# Mutating a minibinder against a DUF86 domain-containing protein

The target was a DUF86 domain-containing protein from Actinomycetaceae.

Target sequence: MAPPTDPRIVAEALNELADTVAYIVSHGRDTFLARSAESELLYLASCQVVIRLHAMIEDLPKELTISWSDLPLGQVRGMRNRLAHGYLDIDEQMLWKTLANDTLPLITAILARIEE

Starting binder sequence: DDDEDDEERRREAIHALYRLKNRSRDAMIAITVAIYQAILDAFGLDDDDDDDDDARRAARRLRRKIFRAFVGLQDAIEDFLDALIRFFANQ

Folding the sequences together gives this model.
Amino acid sequence: MAPPTDPRIVAEALNELADTVAYIVSHGRDTFLARSAESELLYLASCQVVIRLHAMIEDLPKELTISWSDLPLGQVRGMRNRLAHGYLDIDEQMLWKTLANDTLPLITAILARIEE
Amino acid sequence: DDDEDDEERRREAIHALYRLKNRSRDAMIAITVAIYQAILDAFGLDDDDDDDDDARRAARRLRRKIFRAFVGLQDAIEDFLDALIRFFANQ
């Protein structure tokens, strides 16, 4: 259960996470999906990004996030739960698309909402 | 007066504990990746060889187990740090 935390401190962590996402994505789709030792490590790092993003969202005060129904926060929680507890691994292509297409826009939207 | 100084100390402690929580998240990622890399190296599953499909499948099962073990460890670390943060927030 997350305690109340100054949202600005969470924003610092979110900015650092965005740098990590950018680093992973910078390797490109072909490298991520190559089924090499490097791609295995990038997959693992990407799983950790999802875990951390969920944790940082939970660090935010509920009174702040309860009004964010237009952000896909439930989808982050669902994917986190599949990674932590699910029967099968998440497909590499699905995880790539999440990191490459969805994650930075979500972090940016959260950062904008913290500024409001 | 004394109440203002105590409040600032509490705020600083909370911020320090949250930063420690975030650093533990970074450390957990680094440790998890390093352990998996070491396992790949030890079993000859490094990047350039054509691999045994069975060996690759076994490595992916191990990757999942390692990841989930460290998710559990991180949850425990964060529960402890969250309890400390909550203690200072309620002072």

All structures and changes in binding described here were predicted by computation, and none was confirmed by measurement.

## R25K/R68H

The R25K/R68H mutant was predicted to bind far less strongly than the starting design, our first reference. On the binder's first helix, K25 kept arginine's salt bridge to target D59 but no longer reached A55. On the second, R68 had hydrogen-bonded to the target backbone at R82, L83, A84 and G86; of these bonds, the shorter histidine kept only that to L83. Binder Y18 also left target D59, so the loss could not be pinned on one site.

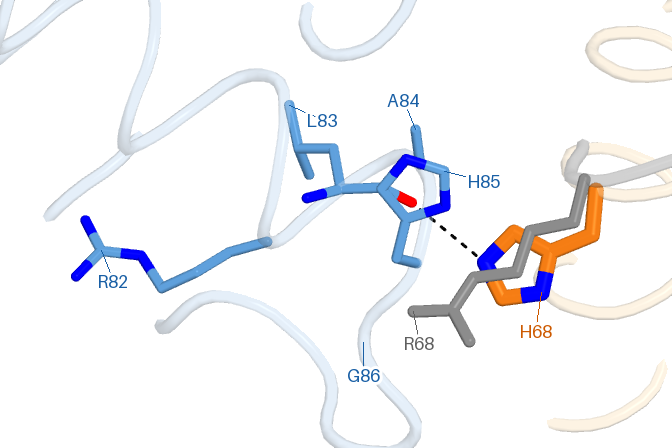
R68H beside target R82 to G86, with the old side chain in gray, the new one in orange and target residues in blue. In every panel, a dashed line is a polar contact in that particular model; some don't hold up in repeat predictions, and the text doesn't count them.

## K21S/R64Y

K21S/R64Y likely made a much poorer binder than the reference. Binder K21 had paired with target D59, and R64 with target D89 and the backbone of Y87. The mutant could not be placed reliably on the target, perhaps because neither serine nor tyrosine can supply the charge those salt bridges needed.

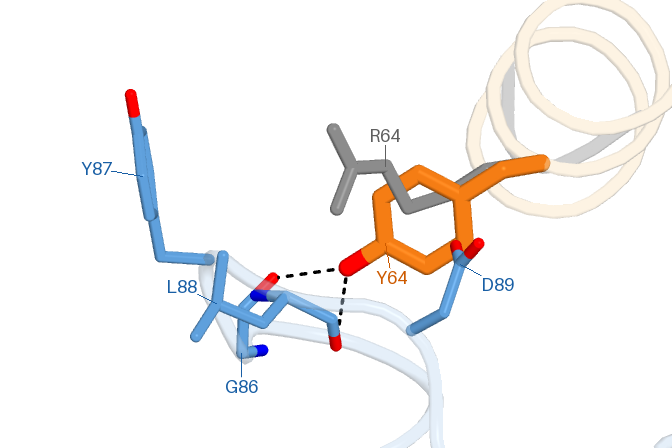
R64Y with target G86, Y87, L88 and D89.

## Q37R/A59R

In terms of predicted binding, Q37R/A59R was an improvement. Binder R37 lay against target L41, as the glutamine had. On the second helix, A59 had made no lasting contact, whereas arginine reached target A37 and E40 and hydrogen-bonded to the backbone of R35. That added reach seemed the likelier source of the gain, although the mutations were not separated. This mutant became the reference.

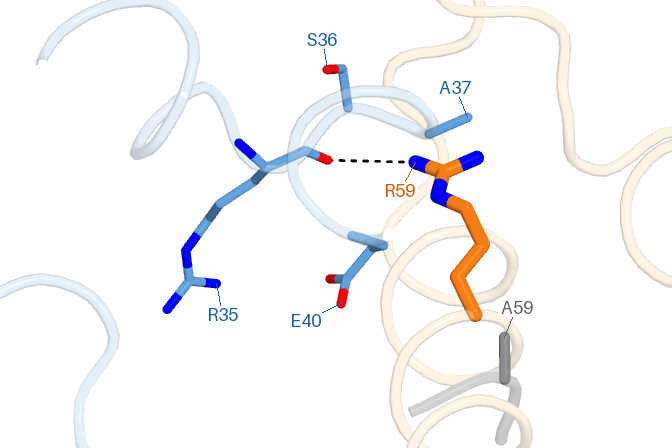
A59R with target R35, S36, A37 and E40.

## F67I/R68D

Under F67I/R68D, the modelled interface became much weaker. The ring of binder F67 had nestled among target L44, C47, Q48, I51 and L83. Isoleucine reached only L44 and C47, presumably leaving this largely hydrophobic pocket underfilled. Next door, D68 gave up arginine's backbone hydrogen bonds and merely grazed target G86.

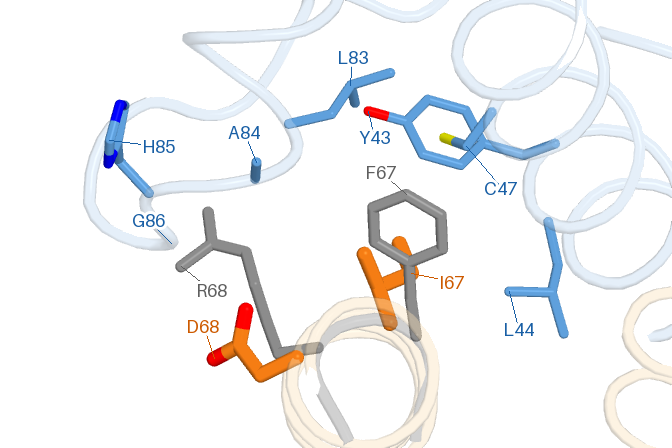
F67I/R68D with target Y43, L44, C47 and L83 to G86.

## R68Q/V71F

The R68Q/V71F mutant was expected to bind about as strongly as the reference, which stayed in place. Binder Q68 hydrogen-bonded to the target backbone only at L83, while F71 kept valine's contact with target I51 and extended to A84. The salt bridge from binder D75 to target R80 disappeared. Gains and losses may have cancelled, or none may have mattered much.

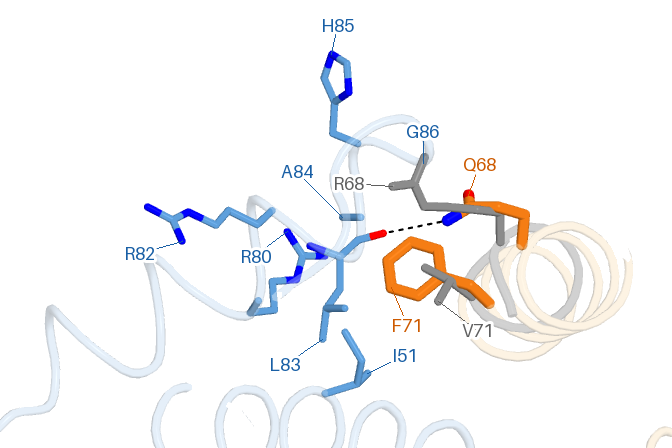
R68Q/V71F with target I51, R80 and R82 to G86.

## Y18V/Y36N

Y18V/Y36N likely gave a poorer binder than the reference. Both mutations removed aromatic rings from the first helix. Y18 had hydrogen-bonded to the backbone of target P3 and touched T5 and D59; valine touched only T5 and I9. Binder N36 still met target L41 and L44 but fell short of E40. Lost reach at either site could have been responsible.

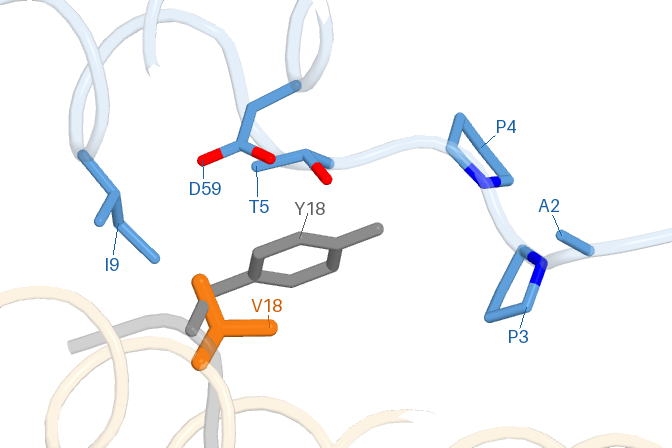
Y18V with target A2 to T5, I9 and D59.

## R25K/R37L

For predicted binding, R25K/R37L was a large step backward, and no dependable model of the complex emerged. Binder R25 had lain along target R52 and A55 while pairing with D59, and binder R37 had rested on L41, a contact leucine should suit. With both R25K mutants faring badly, I suspected that position 25 needed arginine's broad guanidinium group as well as its charge.

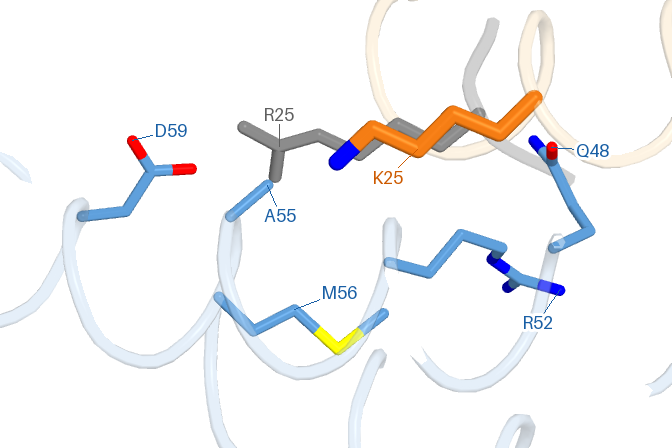
R25K with target Q48, R52, A55, M56 and D59.

## R59S/R63E

With R59S/R63E, the computed interface grew far weaker. Binder S59 lost arginine's hold on target R35, A37 and E40. Binder R63 had bridged target E40 and D89 while lying against Y43 and L44; glutamate lost these interactions and put a negative charge close to E40. Repulsion from this acidic patch probably compounded the missing contacts.

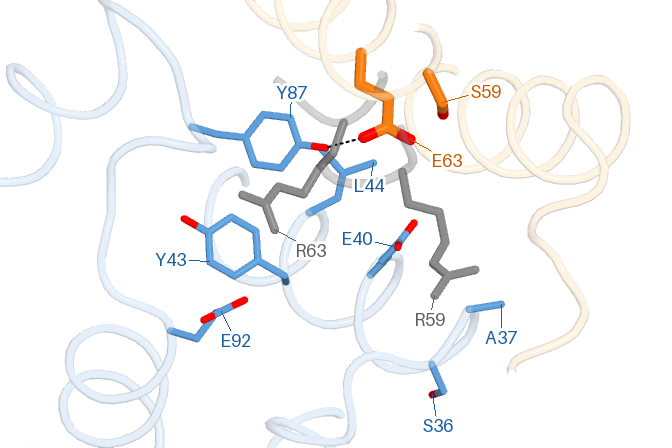
R59S/R63E with target S36, A37, E40, Y43, L44, Y87 and E92.

## R19E/R68D

The R19E/R68D mutant was predicted to bind roughly as well as the reference and was not carried forward. Binder E19 still touched target I9 but lost the salt bridge to E12, and D68 made no persistent contact. Both arginines thus looked dispensable despite their polar interactions, which pointed to F67I as the main problem in F67I/R68D.

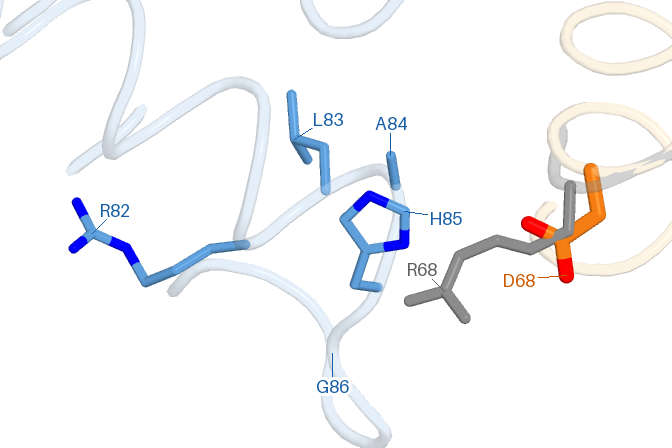
R68D with target R82 to G86.

## D51L/R68Q

D51L/R68Q likely made a better binder and took over as the reference. Position 51, in the binder's loop, had no stable target contact as aspartate or leucine, and Q68 only brushed target L83, A84 and G86, where arginine had made hydrogen bonds. Elsewhere, binder I29 gained contact with target A45, and V33 with L41. The mutated residues' own contacts did not explain the improvement.

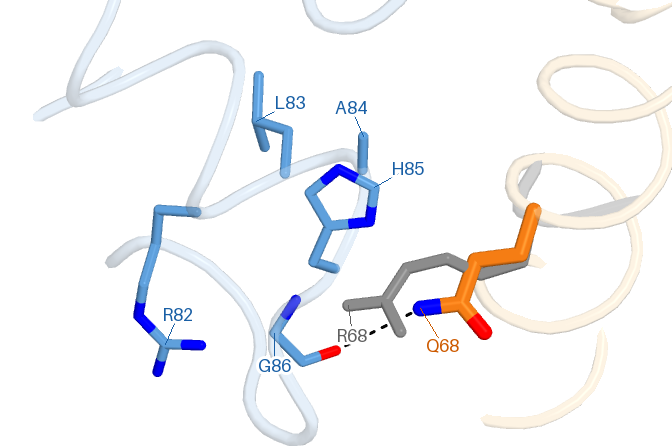
R68Q with target R82 to G86.

## Y18K/F67V

In predicted binding, Y18K/F67V was a step down from the reference. Binder K18 kept tyrosine's contacts with target P3, T5 and I9 and added a hydrogen bond to the backbone of P4. V67, like isoleucine before it, held only target L44 and C47 and lost Q48, I51 and L83. The underfilled pocket was the more obvious suspect, though K18 could have contributed.

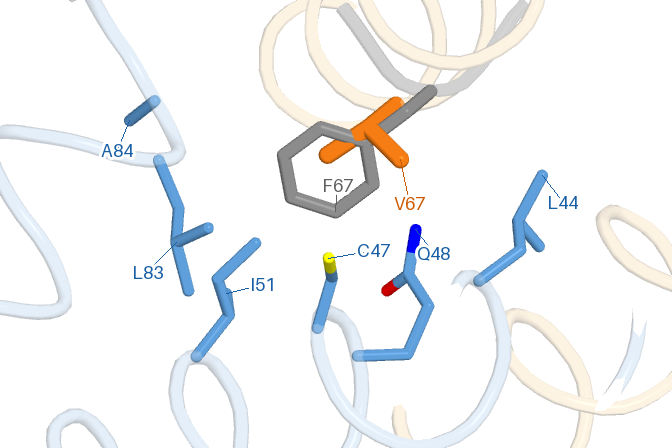
F67V with target L44, C47, Q48, I51, L83 and A84.

## K21S/R59E

Under K21S/R59E, the interface was predicted to weaken greatly, and the binder found no convincing position on the target. Serine again removed the charge that paired with target D59. Binder R59 had contacted target E40 and the backbone of R35; glutamate could not donate that backbone hydrogen bond and would probably repel E40.

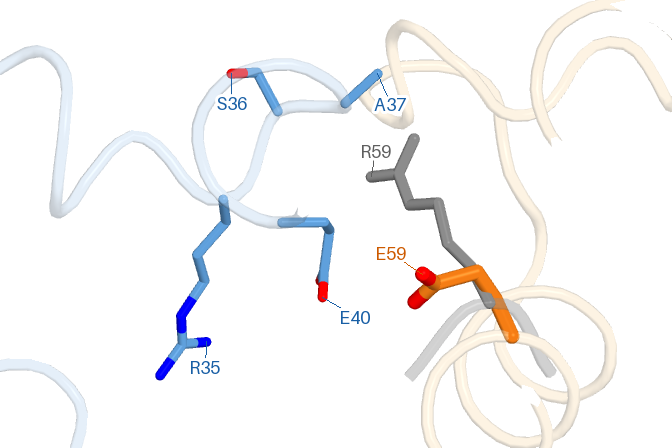
R59E, laid onto the reference's pose, with target R35, S36, A37 and E40.

## H15N/R59L

The H15N/R59L mutant was expected to bind less strongly than the reference. Binder N15 touched target I9 just as histidine had, but L59 lost arginine's contacts with target R35 and E40, and the first helix exchanged several contacts. Since leucine carries no charge, the result suggested that avoiding repulsion at binder position 59 was not enough.

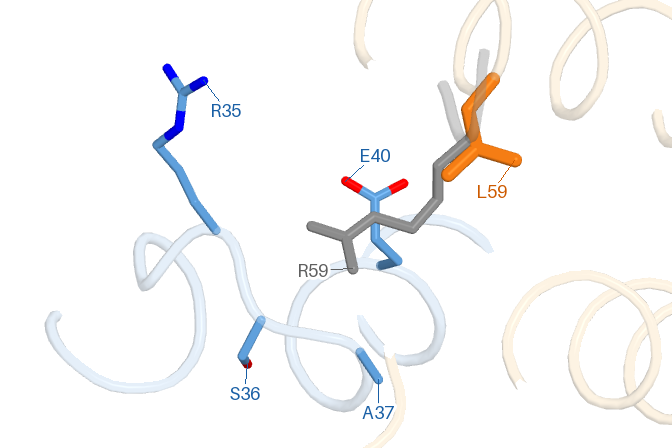
R59L with target R35, S36, A37 and E40.

## I29S/R37K

I29S/R37K likely produced a better binder, and it became the reference. Midway along the first helix, I29 had leaned on target A45, Q48 and R52. Serine gave up A45, kept the others and hydrogen-bonded to Q48, so a small hydroxyl may have suited these polar neighbors better. Binder K37 stayed on target L41, and Y36 gained a hydrogen bond to E40. Neither mutation could be credited alone.

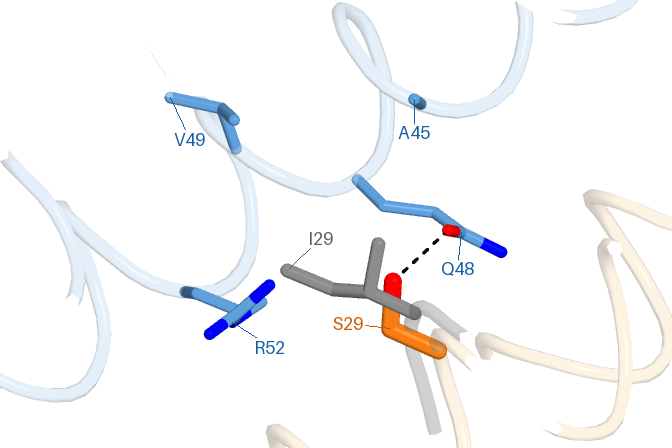
I29S with target A45, Q48, V49 and R52.

## Y36F/R86D

As far as predicted binding went, Y36F/R86D was neither a gain nor a loss, and the reference stood. Binder F36 lost the hydrogen bond to target E40 but still covered E40, L41 and L44, suggesting that the ring mattered more than its hydroxyl. Binder R86 had only skimmed target M1 to P3, so little was forfeited when aspartate lost touch with them.

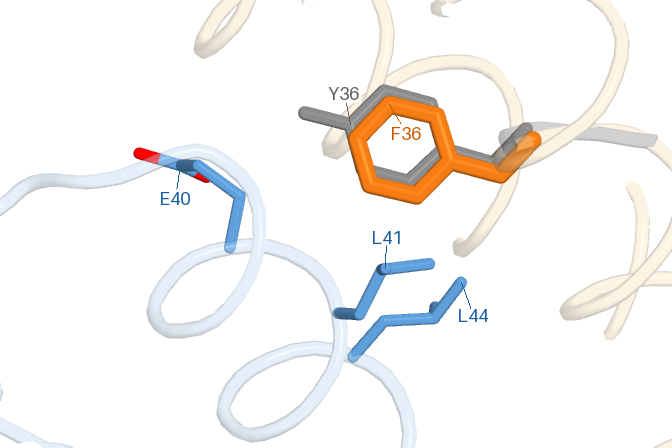
Y36F with target E40, L41 and L44.

## Q68E/R86E

With Q68E/R86E, the modelled interface stayed about as strong, leaving the reference unchanged. Binder E68 lost glutamine's hydrogen bond to the backbone of target L83, while E86 settled against target M1, which arginine had only grazed. Both positions appeared to tolerate negative charge.

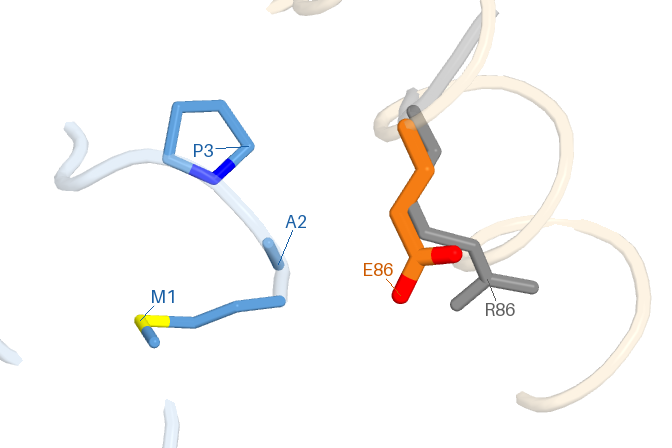
R86E with target M1, A2 and P3.

## Y18F/R63H

The Y18F/R63H mutant was predicted to bind more weakly than the reference. Without a hydroxyl, binder F18 lost the hydrogen bond to target P3, though it stayed against T5 and D59. Binder H63 hydrogen-bonded to target Y87 and the backbone of E40 but surrendered the salt bridges to E40 and D89. Binder R56 and R59 also let go of target R35. The new contacts apparently did not repay these losses.

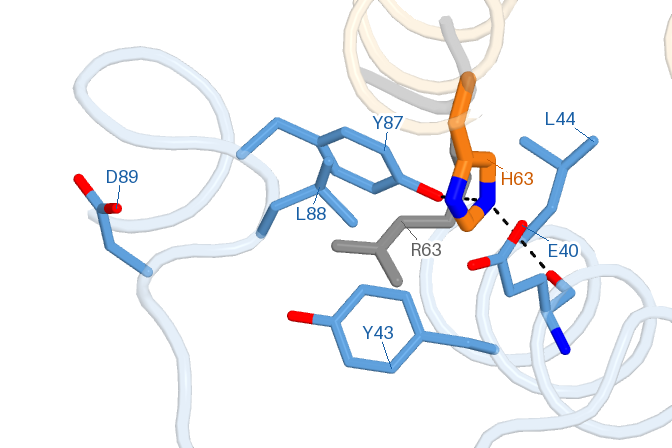
R63H with target E40, Y43, L44, Y87, L88 and D89.

## R59Y/E78I

R59Y/E78I likely made a far poorer binder than the reference. Binder Y59 hydrogen-bonded to target E40 but abandoned R35, S36 and A37, and S29 lost its hold on target Q48. Binder E78 had scarcely reached target A55, and isoleucine made no lasting contact. The larger change at position 59 made it the more plausible cause.

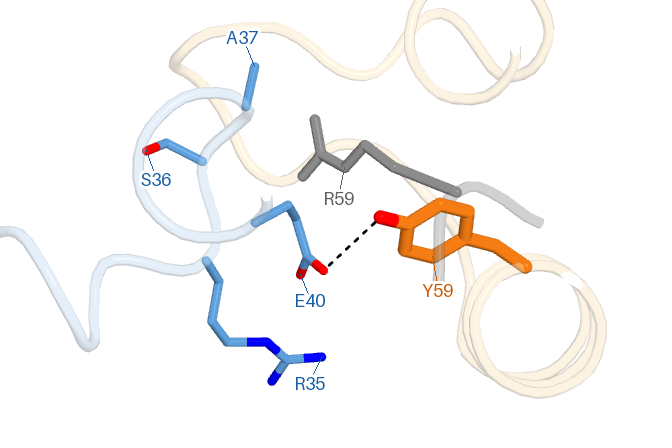
R59Y with target R35, S36, A37 and E40.

## The resulting design

The best design was the I29S/R37K mutant, which differed from the start by I29S/Q37K/D51L/A59R/R68Q. It was predicted to bind far better than the starting design, with a confidently modelled interface.

Final binder sequence: DDDEDDEERRREAIHALYRLKNRSRDAMSAITVAIYKAILDAFGLDDDDDLDDDARRARRRLRRKIFQAFVGLQDAIEDFLDALIRFFANQ

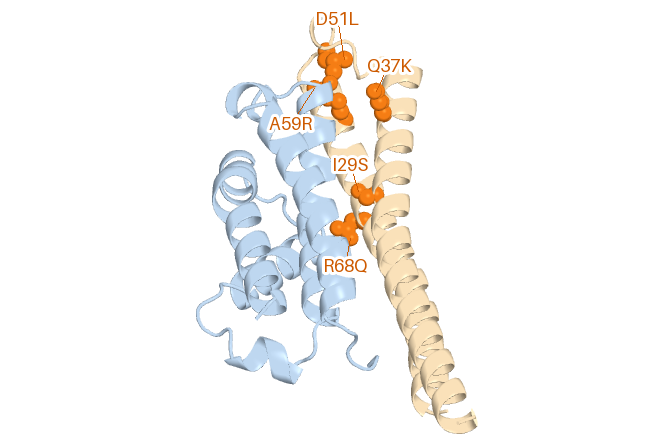
The final complex, with the target in pale blue, the binder in pale orange and side chains that differ from the start as orange spheres.

## What the target wanted from a binder

Because mutations came in pairs, these preferences were inferred. The predictions favored positive side chains facing the target's acidic residues: binder K21 and R25 at target D59, R63 between E40 and D89, and probably R64 at D89. At binder position 59 they favored arginine, long enough to lie across target E40 and donate a hydrogen bond to the backbone of R35.

They also favored aromatic rings: binder F67 in the pocket around target L44, C47, I51 and L83, tyrosine or phenylalanine at 36 over L41 and L44, and Y18 with its hydroxyl toward the backbone of P3. Binder S29, hydrogen-bonded to target Q48, and K37, resting on L41, were favored together. Binder positions 19, 68 and 86 looked permissive, even accepting acidic residues.

The predictions argued against shrinking F67 or Y18, replacing R59 or R63, especially with an acid, removing the charge at binder position 21, or assuming that lysine could stand in for R25.